# Designing a minibinder for an acyl-CoA thioester hydrolase

An exposed β-strand offers backbone hydrogen bonds to a partner, but water can satisfy those too. On this acyl-CoA thioester hydrolase from Pseudomonadota, the strand also lies among arginines, acidic side chains and small hydrophobic patches. An 80-residue minibinder has to displace that water while accommodating the mixed charges.

Target sequence: MDEPLSLDSFPARVREKLRYCDTDRQGHVNNAVFSEMLEAGRVALFYDSAAPVADEGCAFALVRLELDLMAELFWPGHVDVGTGIVEIGRSSMTLVQLVCKEDGMPVAKARTVIVQLNQAARRSQPFSDAARAALSRHALPRQTQG

Starting binder: MTEEEALRELERAVAAVGAAEGIDIDPDVYDDAGPSPEFPEGSPNRVVEIVGPYDPDSPEIQAAMREAQERFRAWLEANQ

Computed backbone of the complex, before any changes:
């Protein structure tokens, strides 16, 4: 019995407005729109703080998206996207994200793997101690281990 | 072979194409995507995308991404 994720446990949250142009011909918000909303959540986590999170000269790049669709999402309305870090490796990190309707009903959850990329070298770069400390402030509370 | 191990192998294959195009992702990325209770193997509604900071207009990257997705779907069907 695992605890369900709720937005209250996420260190970063952002609200996104659904647009009519985001729906397919059946009225469903398509997977590409979920990816965009999830990106907005990651941007809020990485760039809304007063201090930079990435090391100098580096940017964060998505390398994997695992998206579990839990309910269909229809225009119109808003969603809230929660983002938190569950693991910090050498040059990459794993995030968990939750997408909920305004009433808190989860519609999607995602696990994303992000790498720190040195932009000039075009190479992944290990986190400095400072970057690791900054990222740790955005940790999602510990999950139950099996 | 677990779902995670299957994904890591495919990510490594895409990363090799990226390296040939000058984008060198450290192999330790594969160790950061471990299992979690929130994402059990075999979820019927899961969409998995192998992505990366690669040139989206590269035909070689596009082909590698398509092959990785096809192979992962085949692996899921074989390992349901």
């Amino acid at each position: 019995m695992d605890e369900p994720l709720s937005l209250d446990s996420f260190p970063a949250r952002v609200r996104e407005k659904l647009r009519y142009c985001d729906t397919d011909r059946q009225g469903h918000v398509n997977n590409a729109v979920f990816s965009e909303m999830l990106e907005a959540g990651r941007v809020a986590l990485f760039y809304d703080s007063a201090a930079p999170v990435a090391d100098e000269g580096c940017a964060f790049a998505l390398v994997r998206l695992e998206l579990d669709l839990m309910a269909e999402l229809f225009w119109p309305g808003h969603v809230d996207v929660g983002t938190g870090i569950v693991e910090i490796g050498r040059s990459s990190m794993t995030l968990v994200q939750l997408v909920c309707k305004e009433d808190g009903m989860p519609v999607a959850k995602a696990r994303t793997v992000i790498v720190q990329l040195n932009q000039a070298a075009r190479r992944s770069q290990p986190f400095s101690d400072a970057a690791r400390a900054a990222l740790s402030r955005h940790a999602l509370p510990r999950q139950t281990q099996g | 072979m677990t779902e995670e191990e299957a994904l890591r192998e495919l990510e490594r294959a895409v990363a090799a194409v990226g390296a040939a195009e000058g984008i060198d992702i450290d192999p330790d990325v594969y160790d950061d995507a471990g299992p979690s209770p929130e994402f059990p193997e075999g979820s019927p509604n899961r969409v998995v995308e192998i992505v990366g900071p690669y040139d989206p207009d590269s035909p070689e990257i596009q082909a590698a991404m398509r092959e990785a997705q096809e192979r992962f779907r085949a692996w899921l069907e074989a390992n349901q």

Every structure here, and every gain, loss or tie in binding, comes from computation rather than measurement.

The starting binder pairs its strand and flanking residues, N45 to G52, with the target's L62 to L69. Its first helix faces target R64, while its second helix and loops cover neighboring surface. Each variant is compared with the parent sequence, meaning the best design so far.

## E11->A and I23->N

How does binding shift, if at all, with E11->A and I23->N? The prediction shifts sharply downward, and no reliable pose emerges. In the parent, helix residue E11 forms a salt bridge with target R64, and loop residue I23 rests against target R122. Alanine has no charge and asparagine offers little hydrophobic surface, so either could be responsible.

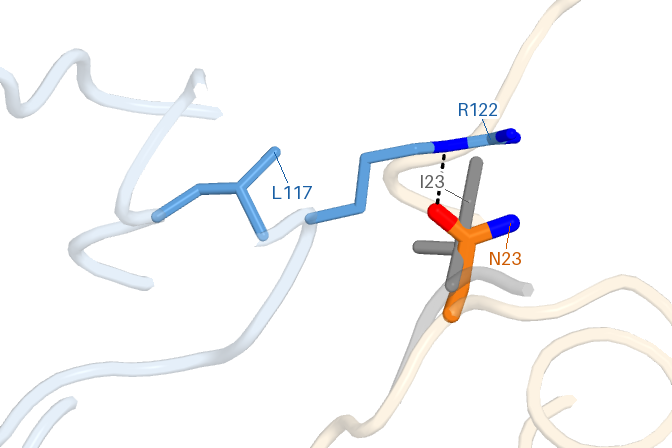
I23->N near target L117 and R122, with the old side chain gray, the new one orange and target residues blue. The close-ups each come from a single predicted structure, whose polar contacts are dashed; a bond that most other predictions lack is treated as absent in the text.

## I23->V, F39->H and V47->T

Imagine a binder differing only by I23->V, F39->H and V47->T: how would its affinity compare? Predicted affinity is far lower, with the binder's placement uncertain. The parent's loop residue F39 nestles among target D68, V96, K109, A110 and R111, while strand residue V47 pairs with target L67. Both become more polar, and I23 shrinks beside target R122. Lost hydrophobic packing is plausible, but no single replacement can be blamed.

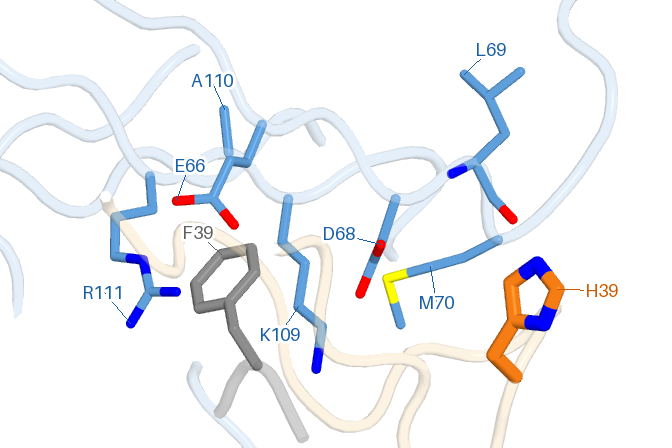
F39->H laid onto the earlier design's pose, near target D68, K109, A110 and R111.

## E38->K

Does the binder attach better after E38->K? No, it is predicted to attach far less well, without a dependable pose. In its loop, E38 touches target L5 and makes a backbone hydrogen bond to target K109. Lysine could keep that bond, so repulsion from the positive K109 is a likelier explanation.

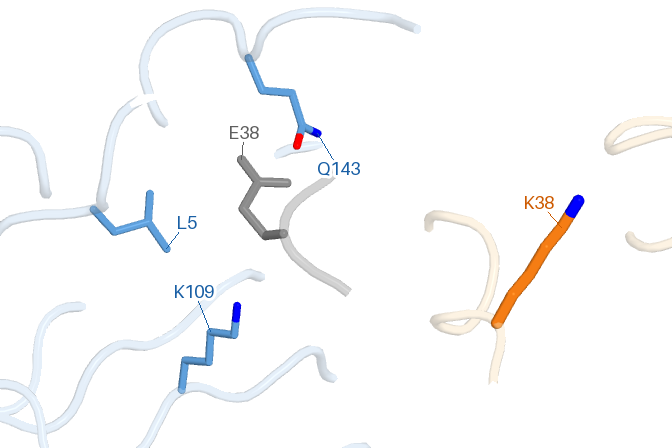
E38->K laid onto the earlier design's pose, near target L5, K109 and Q143.

## G22->Y

Would G22->Y strengthen the grip? No, the modelled grip weakens greatly, and the complex becomes uncertain. Loop residue G22 only grazes target R122, so lost contacts explain little. Glycine permits backbone angles that other residues resist, and tyrosine may distort or crowd the loop.

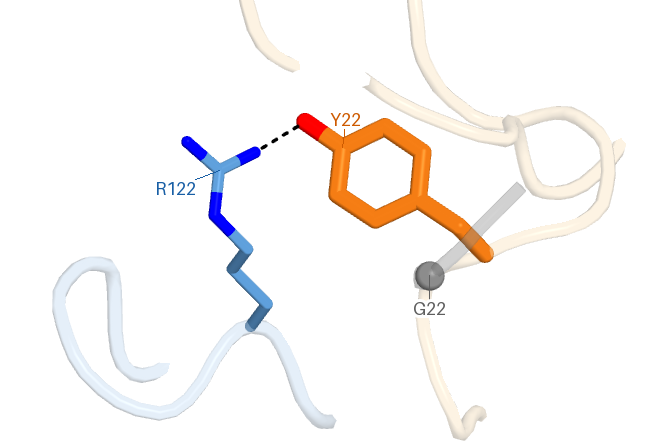
G22->Y beside target R122.

## D28->Y and V51->L

If we introduce D28->Y and V51->L, should we expect improvement? No, expect a large decline and no well-defined pose. D28, in the second helix, loses the charge behind its salt bridge with target R90. V51 fits against target L62 and V63 and pairs with the V63 backbone, where leucine may be too long. The two effects cannot be separated.

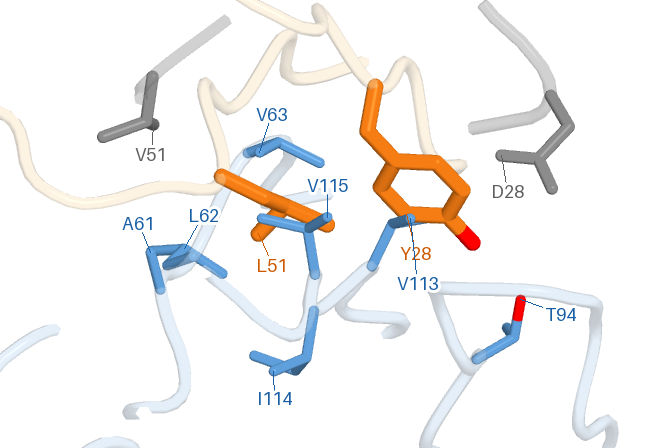
D28->Y and V51->L laid onto the earlier design's pose, with target L62, V63, V113 and V115.

## D32->E

Which way does binding move with D32->E? It moves upward in the prediction. In the second helix, D32 sits near the like charge of target E87. Glutamate instead lies against target G89 and hydrogen-bonds to target S92 and the backbone of R90. The extra methylene apparently carries the same charge away from repulsion and toward useful partners. This variant becomes the parent sequence.

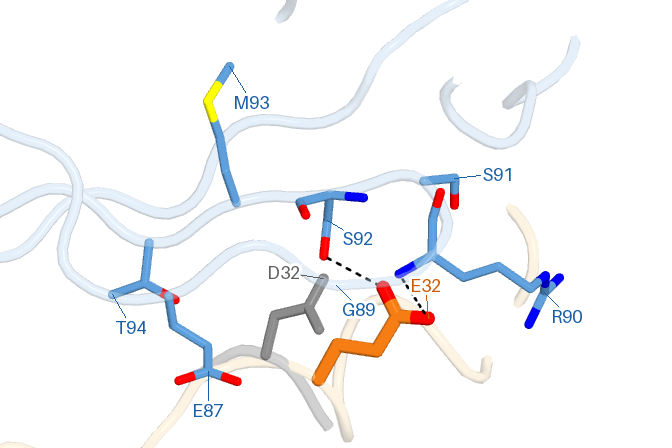
D32->E near target E87, G89, R90 and S92.

## I23->Y and D24->E

How would a version carrying I23->Y and D24->E compare in affinity? Its computed affinity is lower. Y23 still rests on target R122. Like the aspartate before it, E24 pairs with the backbone of target R122 and S124 and forms a salt bridge with target R123. Elsewhere, binder A33 and F39 gain contacts, but the salt bridges from binder E38 to target R142 and binder R46 to target D68 disappear, which may contribute to the decline.

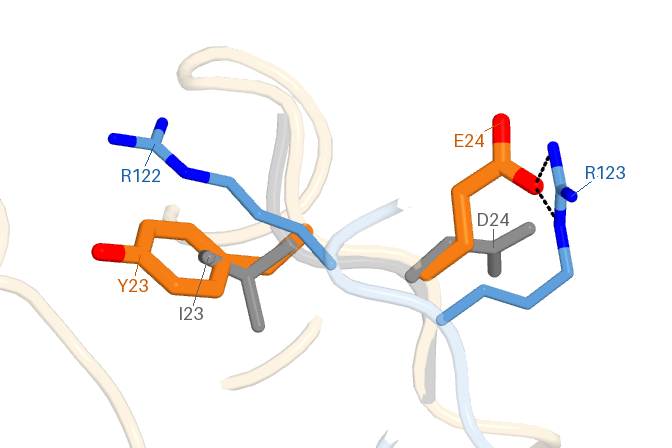
I23->Y and D24->E beside target R122 and R123.

## I23->Y

Does I23->Y alone make the binder attach better? No, predicted attachment is poorer. Tyrosine meets target R122 just as isoleucine does, and new contacts appear, including binder A33 against target V113. These contacts do not explain the decline, and the parent keeps I23.

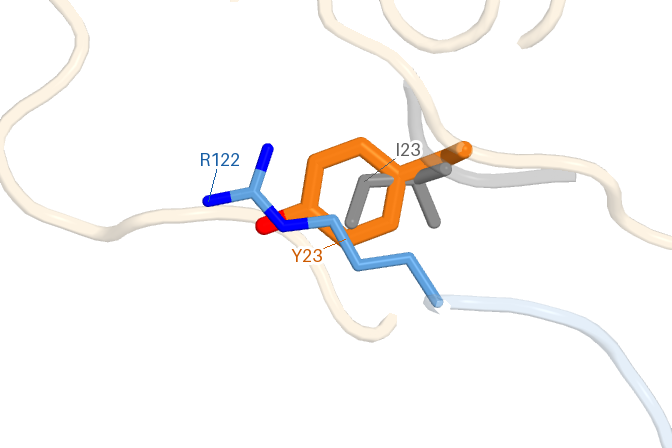
I23->Y beside target R122.

## L7->I, I23->Y and D24->E

Would L7->I, I23->Y and D24->E tighten the grip? No, the predicted grip is much weaker, with no trustworthy pose. The two loop replacements cost less on their own, which implicates L7->I in this combination. L7 lies against target R64 from the first helix, and β-branched isoleucine may suit both that contact and the helix less well.

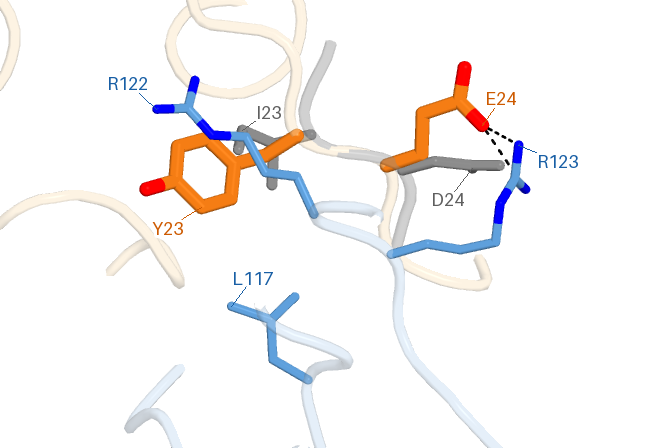
I23->Y and D24->E near target L117, R122 and R123.

## V48->R

Should we expect V48->R to improve the binder? No, expect a steep decline and an unresolved binding position. V48 lies against target E66, so a positive charge looks attractive. However, target R64 is also nearby, and valine favors strand geometry. Repulsion or a less stable binder strand could outweigh any salt bridge.

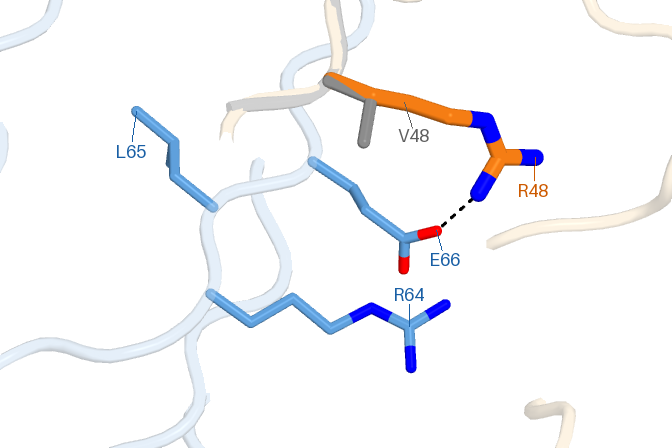
V48->R near target R64, L65 and E66.

## V29->N

How does binding respond to V29->N? The prediction drops sharply, leaving no convincing pose. From the second helix, V29 packs against target S92, and in the starting design against V115 too. Asparagine probably puts an amide where a compact hydrophobic group fits better, and it is also a poor helix former.

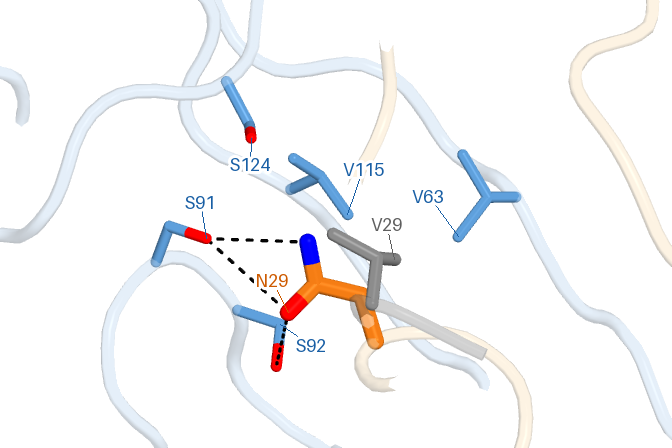
V29->N near target V63, S92 and V115.

## D24->E and V29->N

Picture the parent with D24->E and V29->N: how would affinity compare? Predicted affinity is far lower, and the pose is again unclear. Lengthening the acid that pairs with target R123 does not offset the loss of valine beside target S92. V29->N alone is enough for such a drop, so this says little about E24.

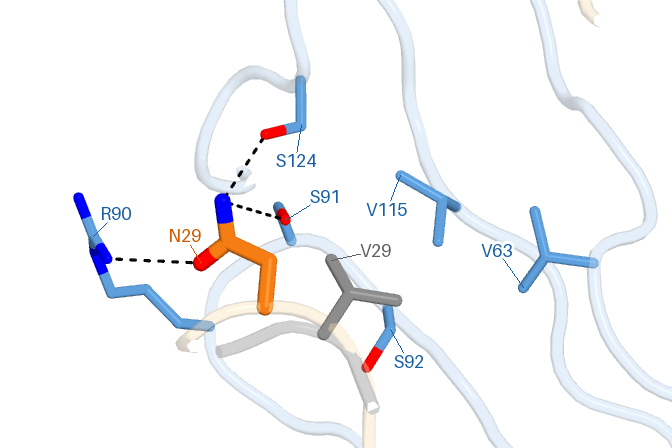
V29->N near target R90, S92, V115 and S124.

## D24->E, V29->N and E38->D

Is attachment better after D24->E, V29->N and E38->D? No, it is predicted to be much poorer, with no secure placement. The additional replacement shortens the acid that forms the parent's salt bridge with target R142. With V29->N still present, its own effect is hidden.

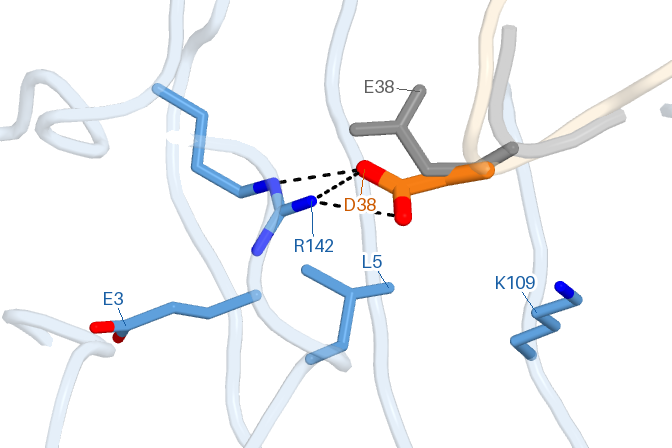
E38->D near target L5, K109 and R142.

## I23->Y, E38->D and S43->N

Would I23->Y, E38->D and S43->N strengthen the grip? Yes, modelled binding strengthens. Loop residue S43 only brushes target D68, whereas N43 hydrogen-bonds to it. D38 keeps the links to target K109 and R142 and adds packing on L5 and R142. Y23 stays against target R122, while binder E32 loses some contacts.

Since I23->Y alone is unfavorable, the gain probably comes from one or both of the others, or from the combination. All three enter the parent sequence.

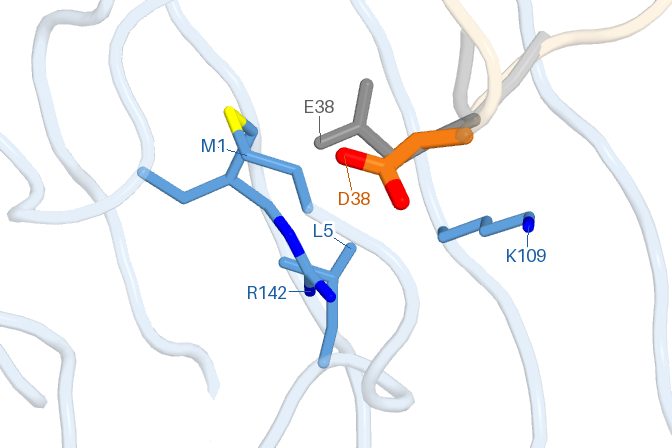
E38->D near target M1, L5, K109 and R142.

## E11->N and Y30->F

With E11->N and Y30->F, should we expect a better binder? Yes, improvement is expected. N11 gives up the salt bridge with target R64, but still packs against that residue and hydrogen-bonds to both it and the backbone of target V63. An amide can donate as well as accept, which suits this pairing.

In the second helix, F30 keeps tyrosine's contact with target V63 while shedding a hydroxyl that may be costly to bury. Binder E32 also regains contacts with target G89 and R90. Neither replacement can take sole credit, and both are carried forward.

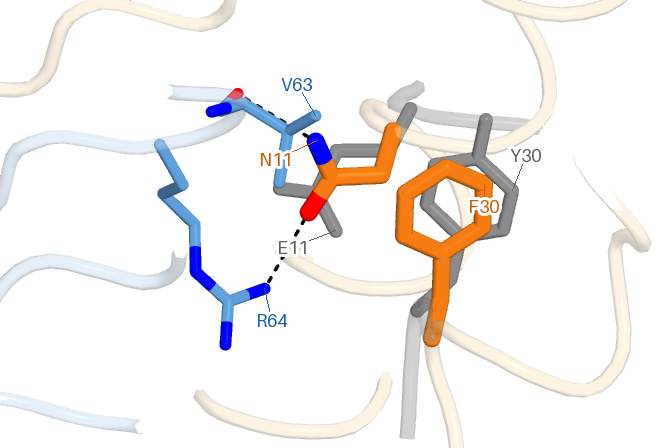
E11->N and Y30->F beside target V63 and R64.

## E32->V

How does binding shift, if at all, with E32->V? The prediction stays about level. Glutamate's hydrogen bonds to target R90, S91 and S92 give way to valine packing against target E87, S92, M93 and V113, plus a backbone hydrogen bond to T94. Binder D26 and D28 also gain salt bridges with target R90. Two different chemistries seem to serve about equally well, and the parent keeps E32.

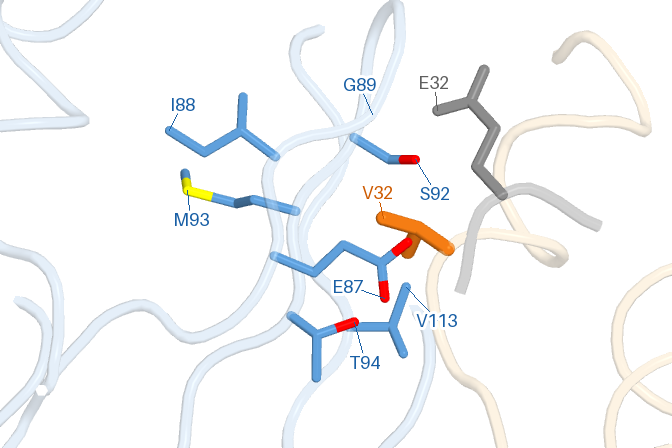
E32->V near target E87, S92, M93, T94 and V113.

## The resulting design

The best design carries E11->N, I23->Y, Y30->F, D32->E, E38->D and S43->N. It is predicted to bind far better than the start, with a well-defined modelled interface.

Final binder: MTEEEALRELNRAVAAVGAAEGYDIDPDVFDEAGPSPDFPEGNPNRVVEIVGPYDPDSPEIQAAMREAQERFRAWLEANQ

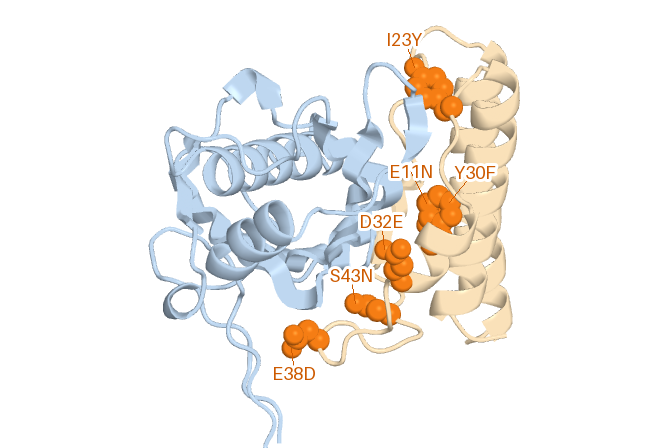
The final complex, with the target pale blue, the binder pale orange and side chains that differ from the start as orange spheres.

## What this target wants

The predictions favor an interface built on backbone pairing, with binder N45, V47, E49, V51 and G52 along target L62 to L69, and binder D24 against target R122 and S124. Around it, they favor compact valines at binder positions 29 and 48, and glycine at 22. L7, F39 and V51 also look worth keeping, although they change only in combinations.

Among polar positions, the predictions favor an acid at binder 38, near target K109. Position 32 does better with glutamate than aspartate, and valine later matches glutamate, suggesting that close contact around target S92 matters more than charge. Asparagines at binder 11 and 43 and phenylalanine at 30 belong to favorable combinations, whereas Y23 has no demonstrated benefit of its own.

The replacements to avoid, on these predictions, are tyrosine at binder 22, asparagine at 29, lysine at 38 and arginine at 48, even though that last position faces an acidic target residue.